# Fitting a nanobody to a DUF2922 protein

The site on this DUF2922 domain-containing protein from Dictyoglomus posed a mixed chemical problem. Nonpolar side chains from helix, strand and loop lay beside charged and amide groups, and a binder had to accommodate both. None of these nanobodies was made or assayed, so all structures and binding effects are predictions.

Target sequence: MATYSSRRYIRMIFKDSGGSNFTIRVPEPKDNITEQEILNAMDIIISQNIFQGRSGDLVEKVDARVIETNISDYYD

Starting nanobody: QLQLVESGGGLVQAGGSLRLSCTASGSDGLEGWFRQGPGKEREFVAVILNLVDFTYYVDSVKGRFTISRDNAKNTLYLQMNSLKSEDTAVYYCAAVDVETREWGYWGKGTRVTVSS

Folding the sequences together gives this model.
């Protein structure tokens, strides 16, 4: 039985008012996280004036993904 | 009626640590800490978005402060390490109302004084 490990993280990309991307990475997301939950989180984030991109406040949602990296380890 | 109650403030020497606590409602919105220093505007310190386990900090506290939440106790924490005199402020626990998406719930604050 092969042993492997995986890392999952959420990647949320926003655009700020000056046109630059602002990226949030969230490691080890909850099991069963859904796309809608991620989009809702992005809506909450973009609505708040406390997040600041390189060129201004966040104004647009660009992308949301769960990224999974799998590492297979064939050592026993 | 929801109330946020902070505790854990006090006097501490520079380089020391304090842990603030706040009894907070379980919500899908942002919960966090703000502070207001003498003669300054209230500023954001740290937030947690429980829905996706996201945390975010103002640059001046990164690496020194850690926000966390104990969901079983509905308690929000701020662990403050390597404290500096500039961290002296009244610290407020706050929560966003998920329907209005405004910071609608605020505690009365707990004072933190960092002596040199």
């Amino acid at each position: 039985m092969a042993t492997y490990s995986s890392r999952r993280y959420i990647r949320m990309i926003f655009k700020d008012s000056g046109g630059s991307n602002f990226t949030i990475r969230v490691p080890e997301p909850k099991d069963n996280i859904t796309e809608q939950e991620i989009l809702n989180a992005m809506d909450i984030i973009i609505s708040q004036n406390i997040f600041q991109g390189r060129s201004g406040d966040l104004v647009e949602k660009v992308d949301a993904r769960v990224i999974e990296t799998n590492i297979s380890d064939y050592y026993d | 009626q929801l109330q946020l109650v902070e505790s854990g403030g006090g006097l501490v020497q520079a380089g020391g640590s304090l842990r603030l606590s706040c009894t907070a409602s379980g919500s899908d919105g942002l919960e966090g800490w703000f502070r207001q220093g003498p003669g300054k505007e209230r500023e954001f310190v740290a937030v947690i978005l429980n829905l996706v386990d996201f945390t975010y900090y103002v640059d001046s506290v990164k690496g020194r402060f850690t926000i966390s939440r104990d969901n079983a106790k509905n308690t929000l924490y701020l662990q403050m390490n390597s404290l500096k005199s500039e961290d002296t402020a009244v610290y407020y626990c706050a929560a966003v109302d998920v329907e209005t998406r405004e910071w609608g719930y605020w505690g009365k604050g707990t004072r933190v004084t960092v002596s040199s």

Numbering is sequential along each chain, not an antibody scheme. Residues are the binder's unless labelled as the target's. Each candidate was built on the current lead, and its substitutions were kept only if it took over that role.

## L51->E + R101->K

L51 lay against target helix residues E37 and A41, while R101 touched target S47 and made a backbone hydrogen bond to target Q48. Predicted affinity fell. No reliable pose emerged, but a glutamate beside target E37 may have caused repulsion.

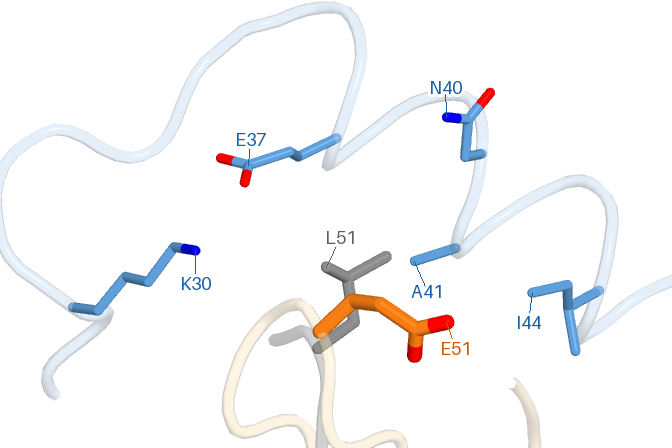
L51->E near target E37 and A41, with the old side chain gray, the new one orange and target residues blue. The close-ups each come from a single predicted structure, whose polar contacts are dashed; only those that persist from model to model count as bonds in the text.

## D28->L + V52->Y

D28 grazed target I44, and V52 sat against target I10 and A41. The pair was predicted to destabilize the complex. The binder's placement became uncertain, perhaps because tyrosine was too bulky for the space between strand and helix.

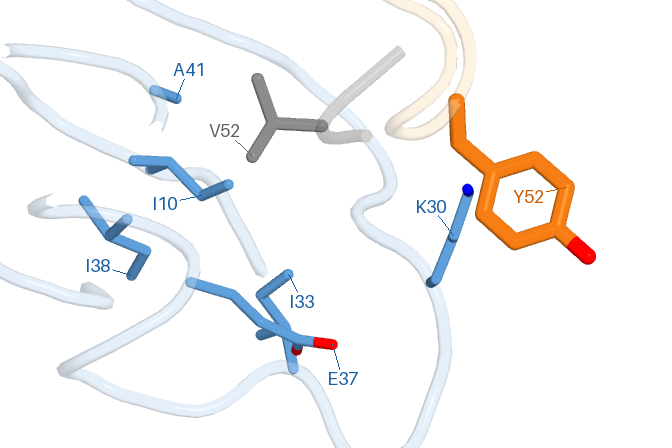
V52->Y laid onto the earlier pose, near target I10, I33 and A41.

## L51->I + V96->M

L51 contacted target E37 and A41, whereas V96 scarcely reached target Q48. Predicted affinity rose, making this candidate the current lead. M96 packed against target I44 and Q48, I51 kept only target E37, and R101 left target S47. Methionine's reach plausibly helped, though neither substitution was tried alone.

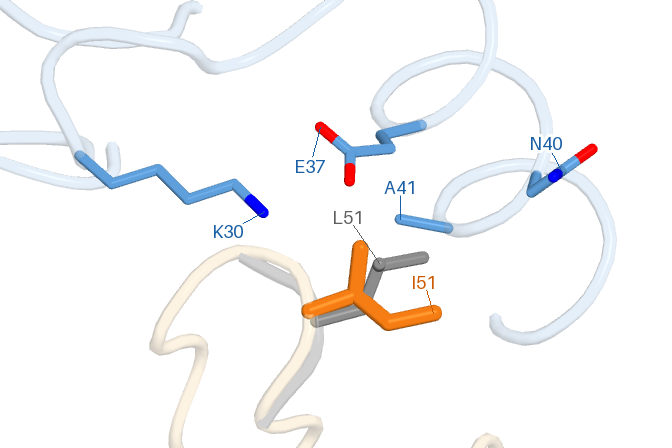
L51->I beside target E37 and A41.

## D28->S + Y56->W

D28 lay at the fringe of target I44, and Y56 rested on target loop residue F51. Predicted affinity fell sharply. The model found no dependable arrangement; the larger indole may have fitted poorly against that loop.

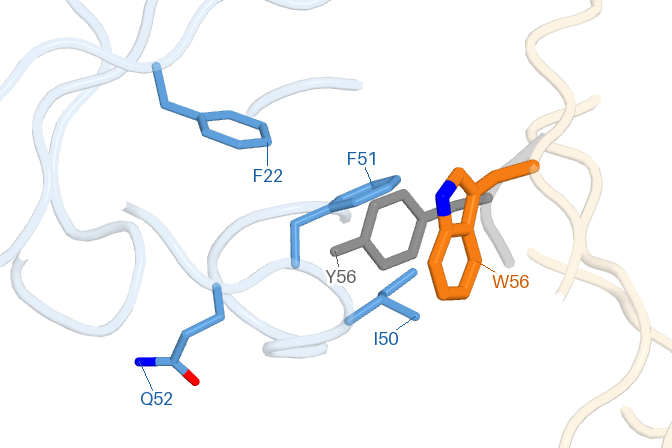
Y56->W with target I50, F51 and Q52.

## I51->H + V52->F

I51 touched target E37, and V52 met target I10 and A41. This candidate was predicted to destabilize the complex greatly. Its contacts could not be assigned, but the result echoed V52->Y, suggesting little room for a ring there.

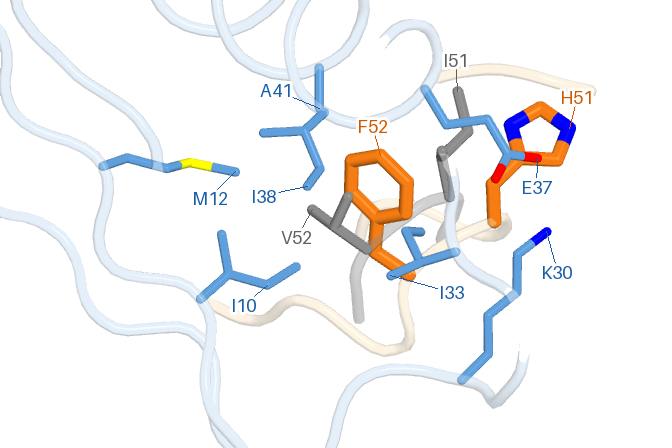
I51->H + V52->F near target I10, E37 and A41.

## L30->I + D53->Y

L30 nestled among target I44, Q48 and F51, while D53 only brushed target V26. A fall in predicted affinity followed. The pose was unresolved, though moving the branch at position 30 nearer the backbone could have spoiled leucine's fit.

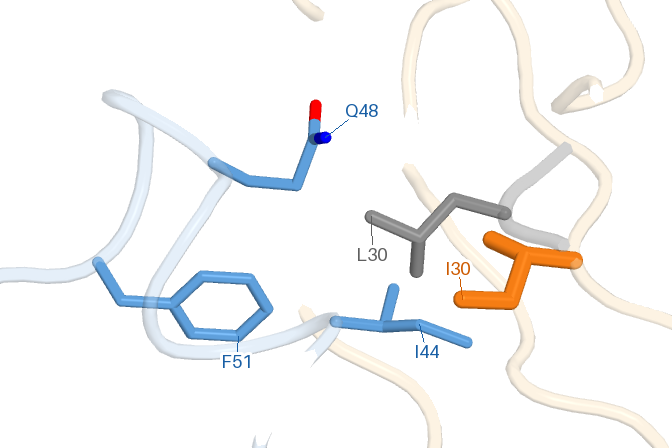
L30->I among target I44, Q48 and F51.

## D28->I + M96->Y

D28 hardly met target I44, whereas M96 lay across target I44 and Q48. Predicted affinity dropped steeply, and no trustworthy pose remained. A rigid ring may have been unable to follow the surface as flexible methionine did.

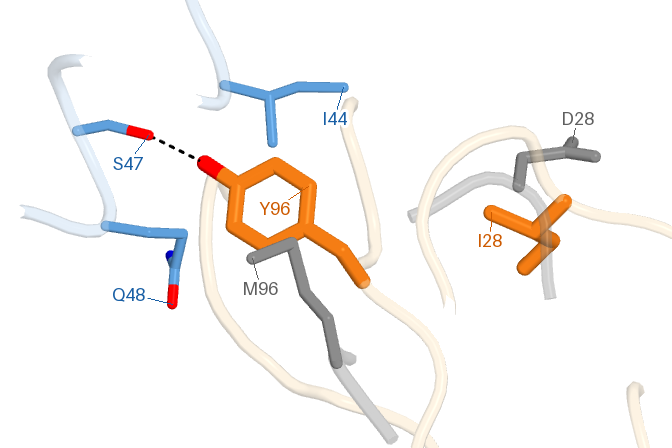
D28->I + M96->Y near target I44, S47 and Q48.

## R101->L + W103->Q

In the current lead, R101 touched target D43 and made a backbone hydrogen bond to target Q48, which also hydrogen-bonded with W103. The substitutions were predicted to destabilize the complex severely. With the geometry uncertain, lost nonpolar bulk at position 103 and lost charge near target D43 were both possible causes.

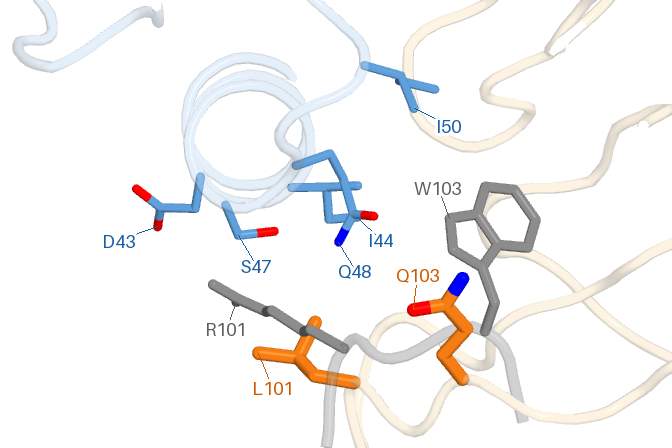
R101->L + W103->Q laid onto the earlier pose, near target D43, S47 and Q48.

## V47->Y + D53->I

V47 pressed against target I50 and F51, and D53 skimmed target V26. Predicted affinity declined. The binder could not be placed reliably; tyrosine may have crowded a loop that compact valine already reached.

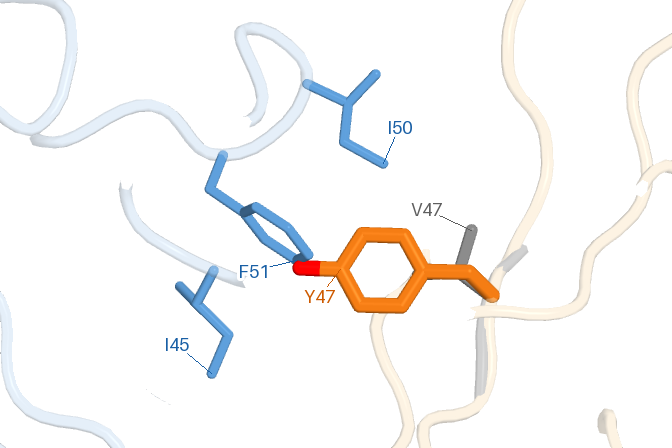
V47->Y laid onto the earlier pose, beside target I45, I50 and F51.

## L49->V + V52->I

L49 covered target helix residues A41, I44 and I45, and V52 contacted target I10 and A41. The pair was predicted to stabilize the complex and was carried into the current lead. V49 gave up target I44, while I52 added target M12. Shrinking one aliphatic residue while extending another may have improved their joint fit.

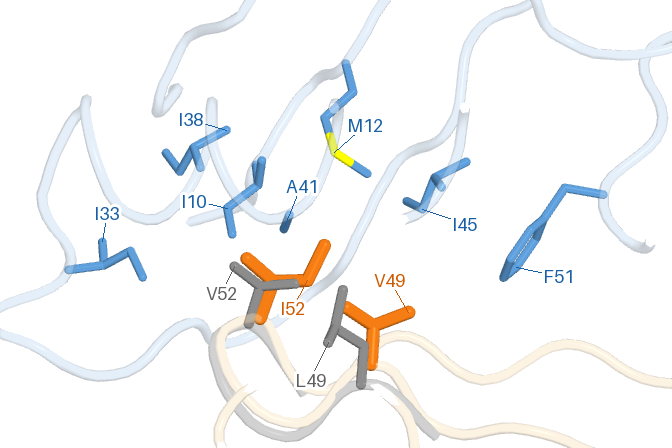
L49->V + V52->I with target I10, M12, A41 and I45.

## F54->L + R101->L

F54 spanned target I24, V26, I45 and F51, and R101 retained its backbone hydrogen bond to target Q48. Predicted affinity fell a long way. L101 kept that bond and touched target S47, but L54 and V49 both lost target I45, F44 lost target I50, and V47 lost target F51. Removing the ring probably loosened the surrounding packing.

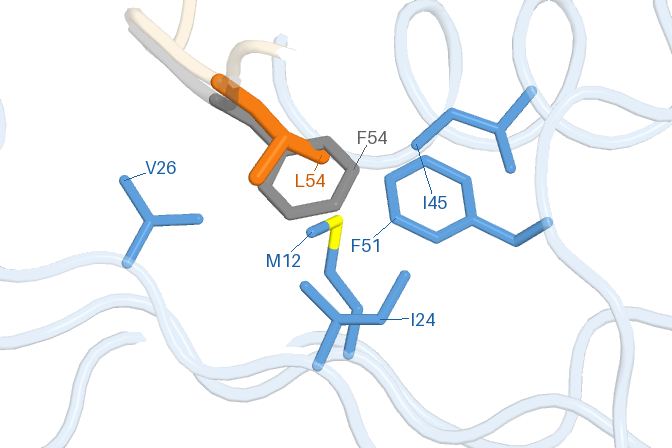
F54->L among target I24, V26, I45 and F51.

## Y56->R

Y56 leaned on target F51 and hydrogen-bonded to the backbone of target Q52. This substitution alone was predicted to destabilize the complex strongly. No credible pose was found, and flexible, charged arginine presumably could not replace a ring bearing a well-placed hydroxyl.

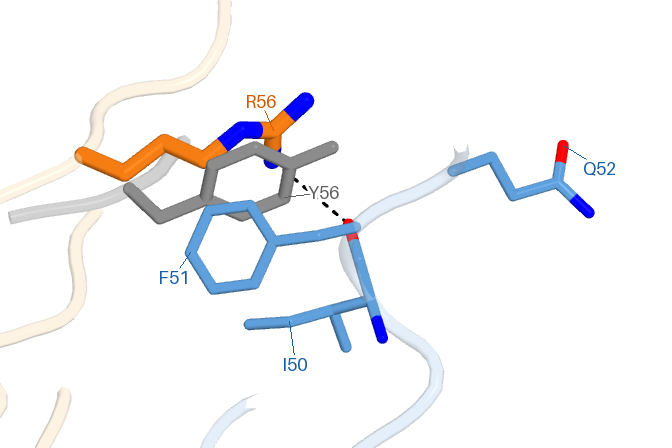
Y56->R beside target I50, F51 and Q52.

## N50->V

N50 had no persistent contact with the target. Predicted affinity rose, and this candidate became the current lead. V50 made no lasting contact either, so contacts did not explain the gain. Valine might have steadied the loop carrying I52 and F54.

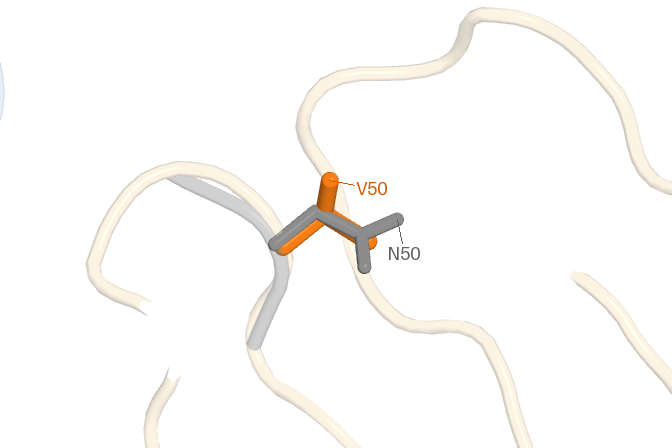
N50->V, with no target residue close enough to draw.

## I52->V + F54->L

I52 reached target I10, M12 and A41, while F54 bridged target I24, V26, I45 and F51. The fall in predicted affinity was large. V52 lost target M12, and L54 lost target I45. L30 and Y56 picked up target I50, but F44 left it, and L30 and V47 left target F51. The smaller side chains seemingly underfilled the site.

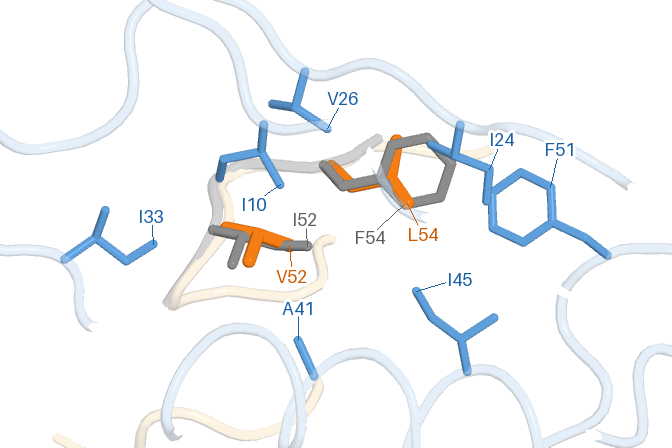
I52->V + F54->L near target I10, I24, A41, I45 and F51.

## F54->I + R101->L

F54 linked target strand residues I24 and V26 with target I45 and F51; R101 contacted target D43, S47 and Q48. The combination was predicted to destabilize the complex markedly. The pose was indeterminate, but isoleucine probably lacked phenylalanine's breadth.

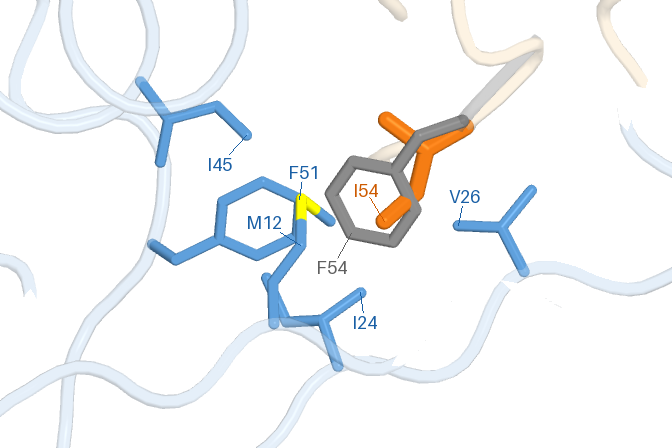
F54->I among target I24, V26, I45 and F51.

## Y56->V + M96->W

Y56 engaged target F51 and the backbone of target Q52, and M96 rested on target I44. Predicted affinity plunged, leaving no convincing placement. Valine could not supply tyrosine's side-chain hydrogen bond, and tryptophan may have crowded the helix.

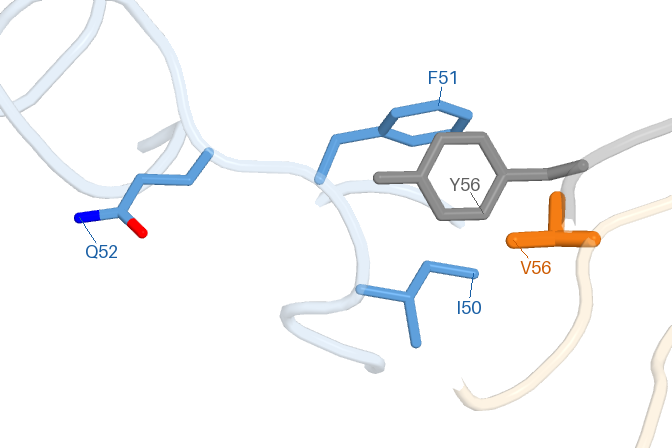
Y56->V near target I50, F51 and Q52.

## G29->D

G29 made only glancing contact with target I44. Predicted affinity was essentially unchanged, so glycine stayed. D29 settled against target I44, and Y56 and W103 gained target I50, but L30 lost target F51. These shifts may have cancelled out.

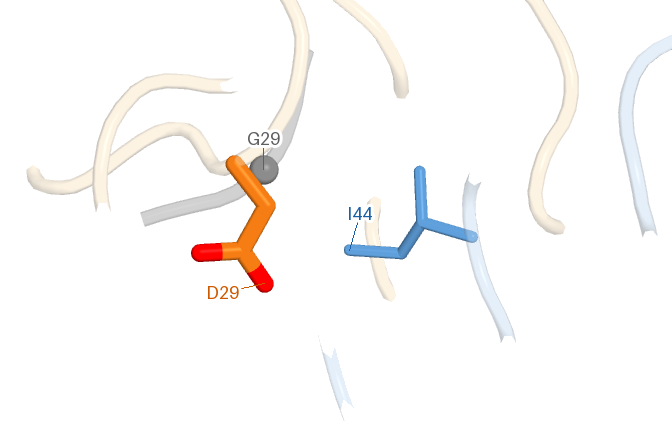
G29->D beside target I44.

## F54->L + R101->S

F54 still covered target I24, V26, I45 and F51, and R101 met target D43, S47 and Q48. This candidate was predicted to destabilize the complex substantially. L54 missed target I45, and S101 kept only the backbone hydrogen bond. M96 regained target Q48, but L30 lost target F51, and F44 and V47 lost target I50. The missing ring was again the likeliest cause.

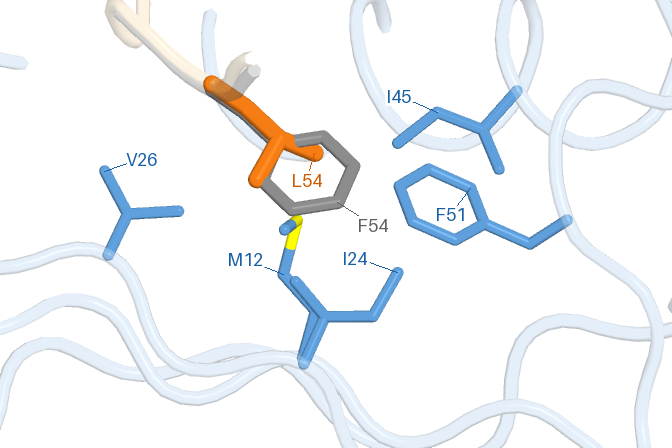
F54->L with target M12, I24, V26, I45 and F51.

## R101->L + W103->M

R101 lay against target D43 and S47, and both its backbone and W103 hydrogen-bonded to target Q48. Predicted affinity rose, and the pair entered the current lead. L101 kept target S47 and the backbone bond, M103 only grazed target Q48, and M96 gained packing there.

Since R101->L had also appeared in poorer candidates, its partner substitution probably mattered. Methionine may have preserved nonpolar character that glutamine lacked at position 103, although the current lead had changed between those attempts.

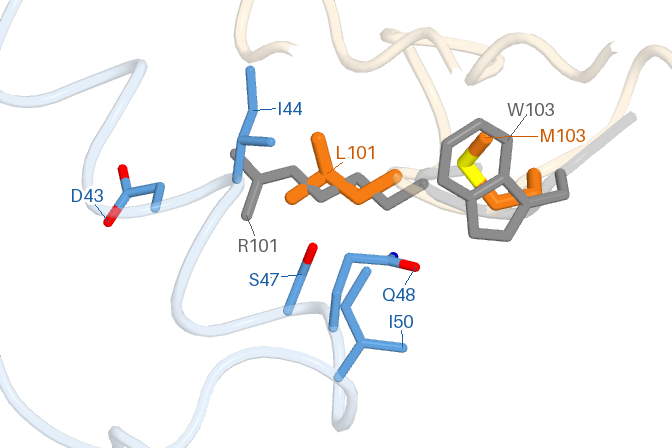
R101->L + W103->M near target D43, S47 and Q48.

## The final design

The best design overall carried L49->V + N50->V + L51->I + V52->I + V96->M + R101->L + W103->M. Its predicted affinity was far above that of the starting nanobody, and its interface was modelled with confidence.

Final sequence: QLQLVESGGGLVQAGGSLRLSCTASGSDGLEGWFRQGPGKEREFVAVIVVIIDFTYYVDSVKGRFTISRDNAKNTLYLQMNSLKSEDTAVYYCAAMDVETLEMGYWGKGTRVTVSS

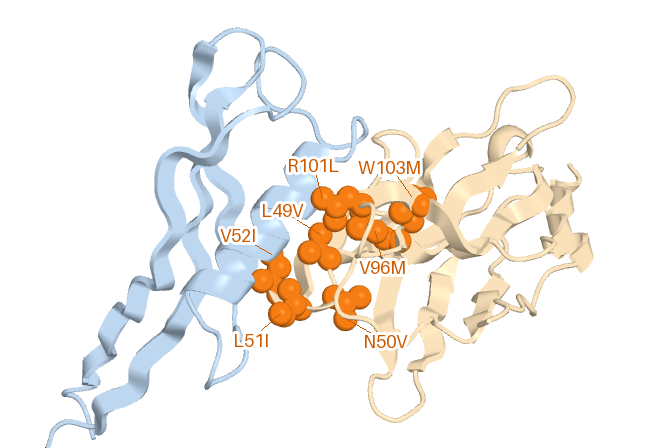
The final complex, with the target pale blue, the binder pale orange and side chains that differ from the start as orange spheres.

## What this target wants from a binder

The predictions favored a closely fitted nonpolar surface around the binder's existing rings at positions 54 and 56. F54 spanned target strand, helix and loop, and every candidate replacing it fared far worse, although it was never changed alone. Y56 combined packing against target F51 with a hydrogen bond to the target backbone.

Around them, the models preferred aliphatic side chains: L30 and V47 against the target loop alongside F44, V49 and I51 on the helix, and I52 reaching target I10 and M12. Near target I44, S47 and Q48, they favored flexible M96 and the pairing of L101 with M103. The backbone hydrogen bond at position 101 did not require arginine.

The predictions argued against shrinking F54 or replacing Y56. More tentatively, because those substitutions came in pairs, they also disfavored new rings at binder positions 47, 52 and 96, and an acidic side chain facing target E37.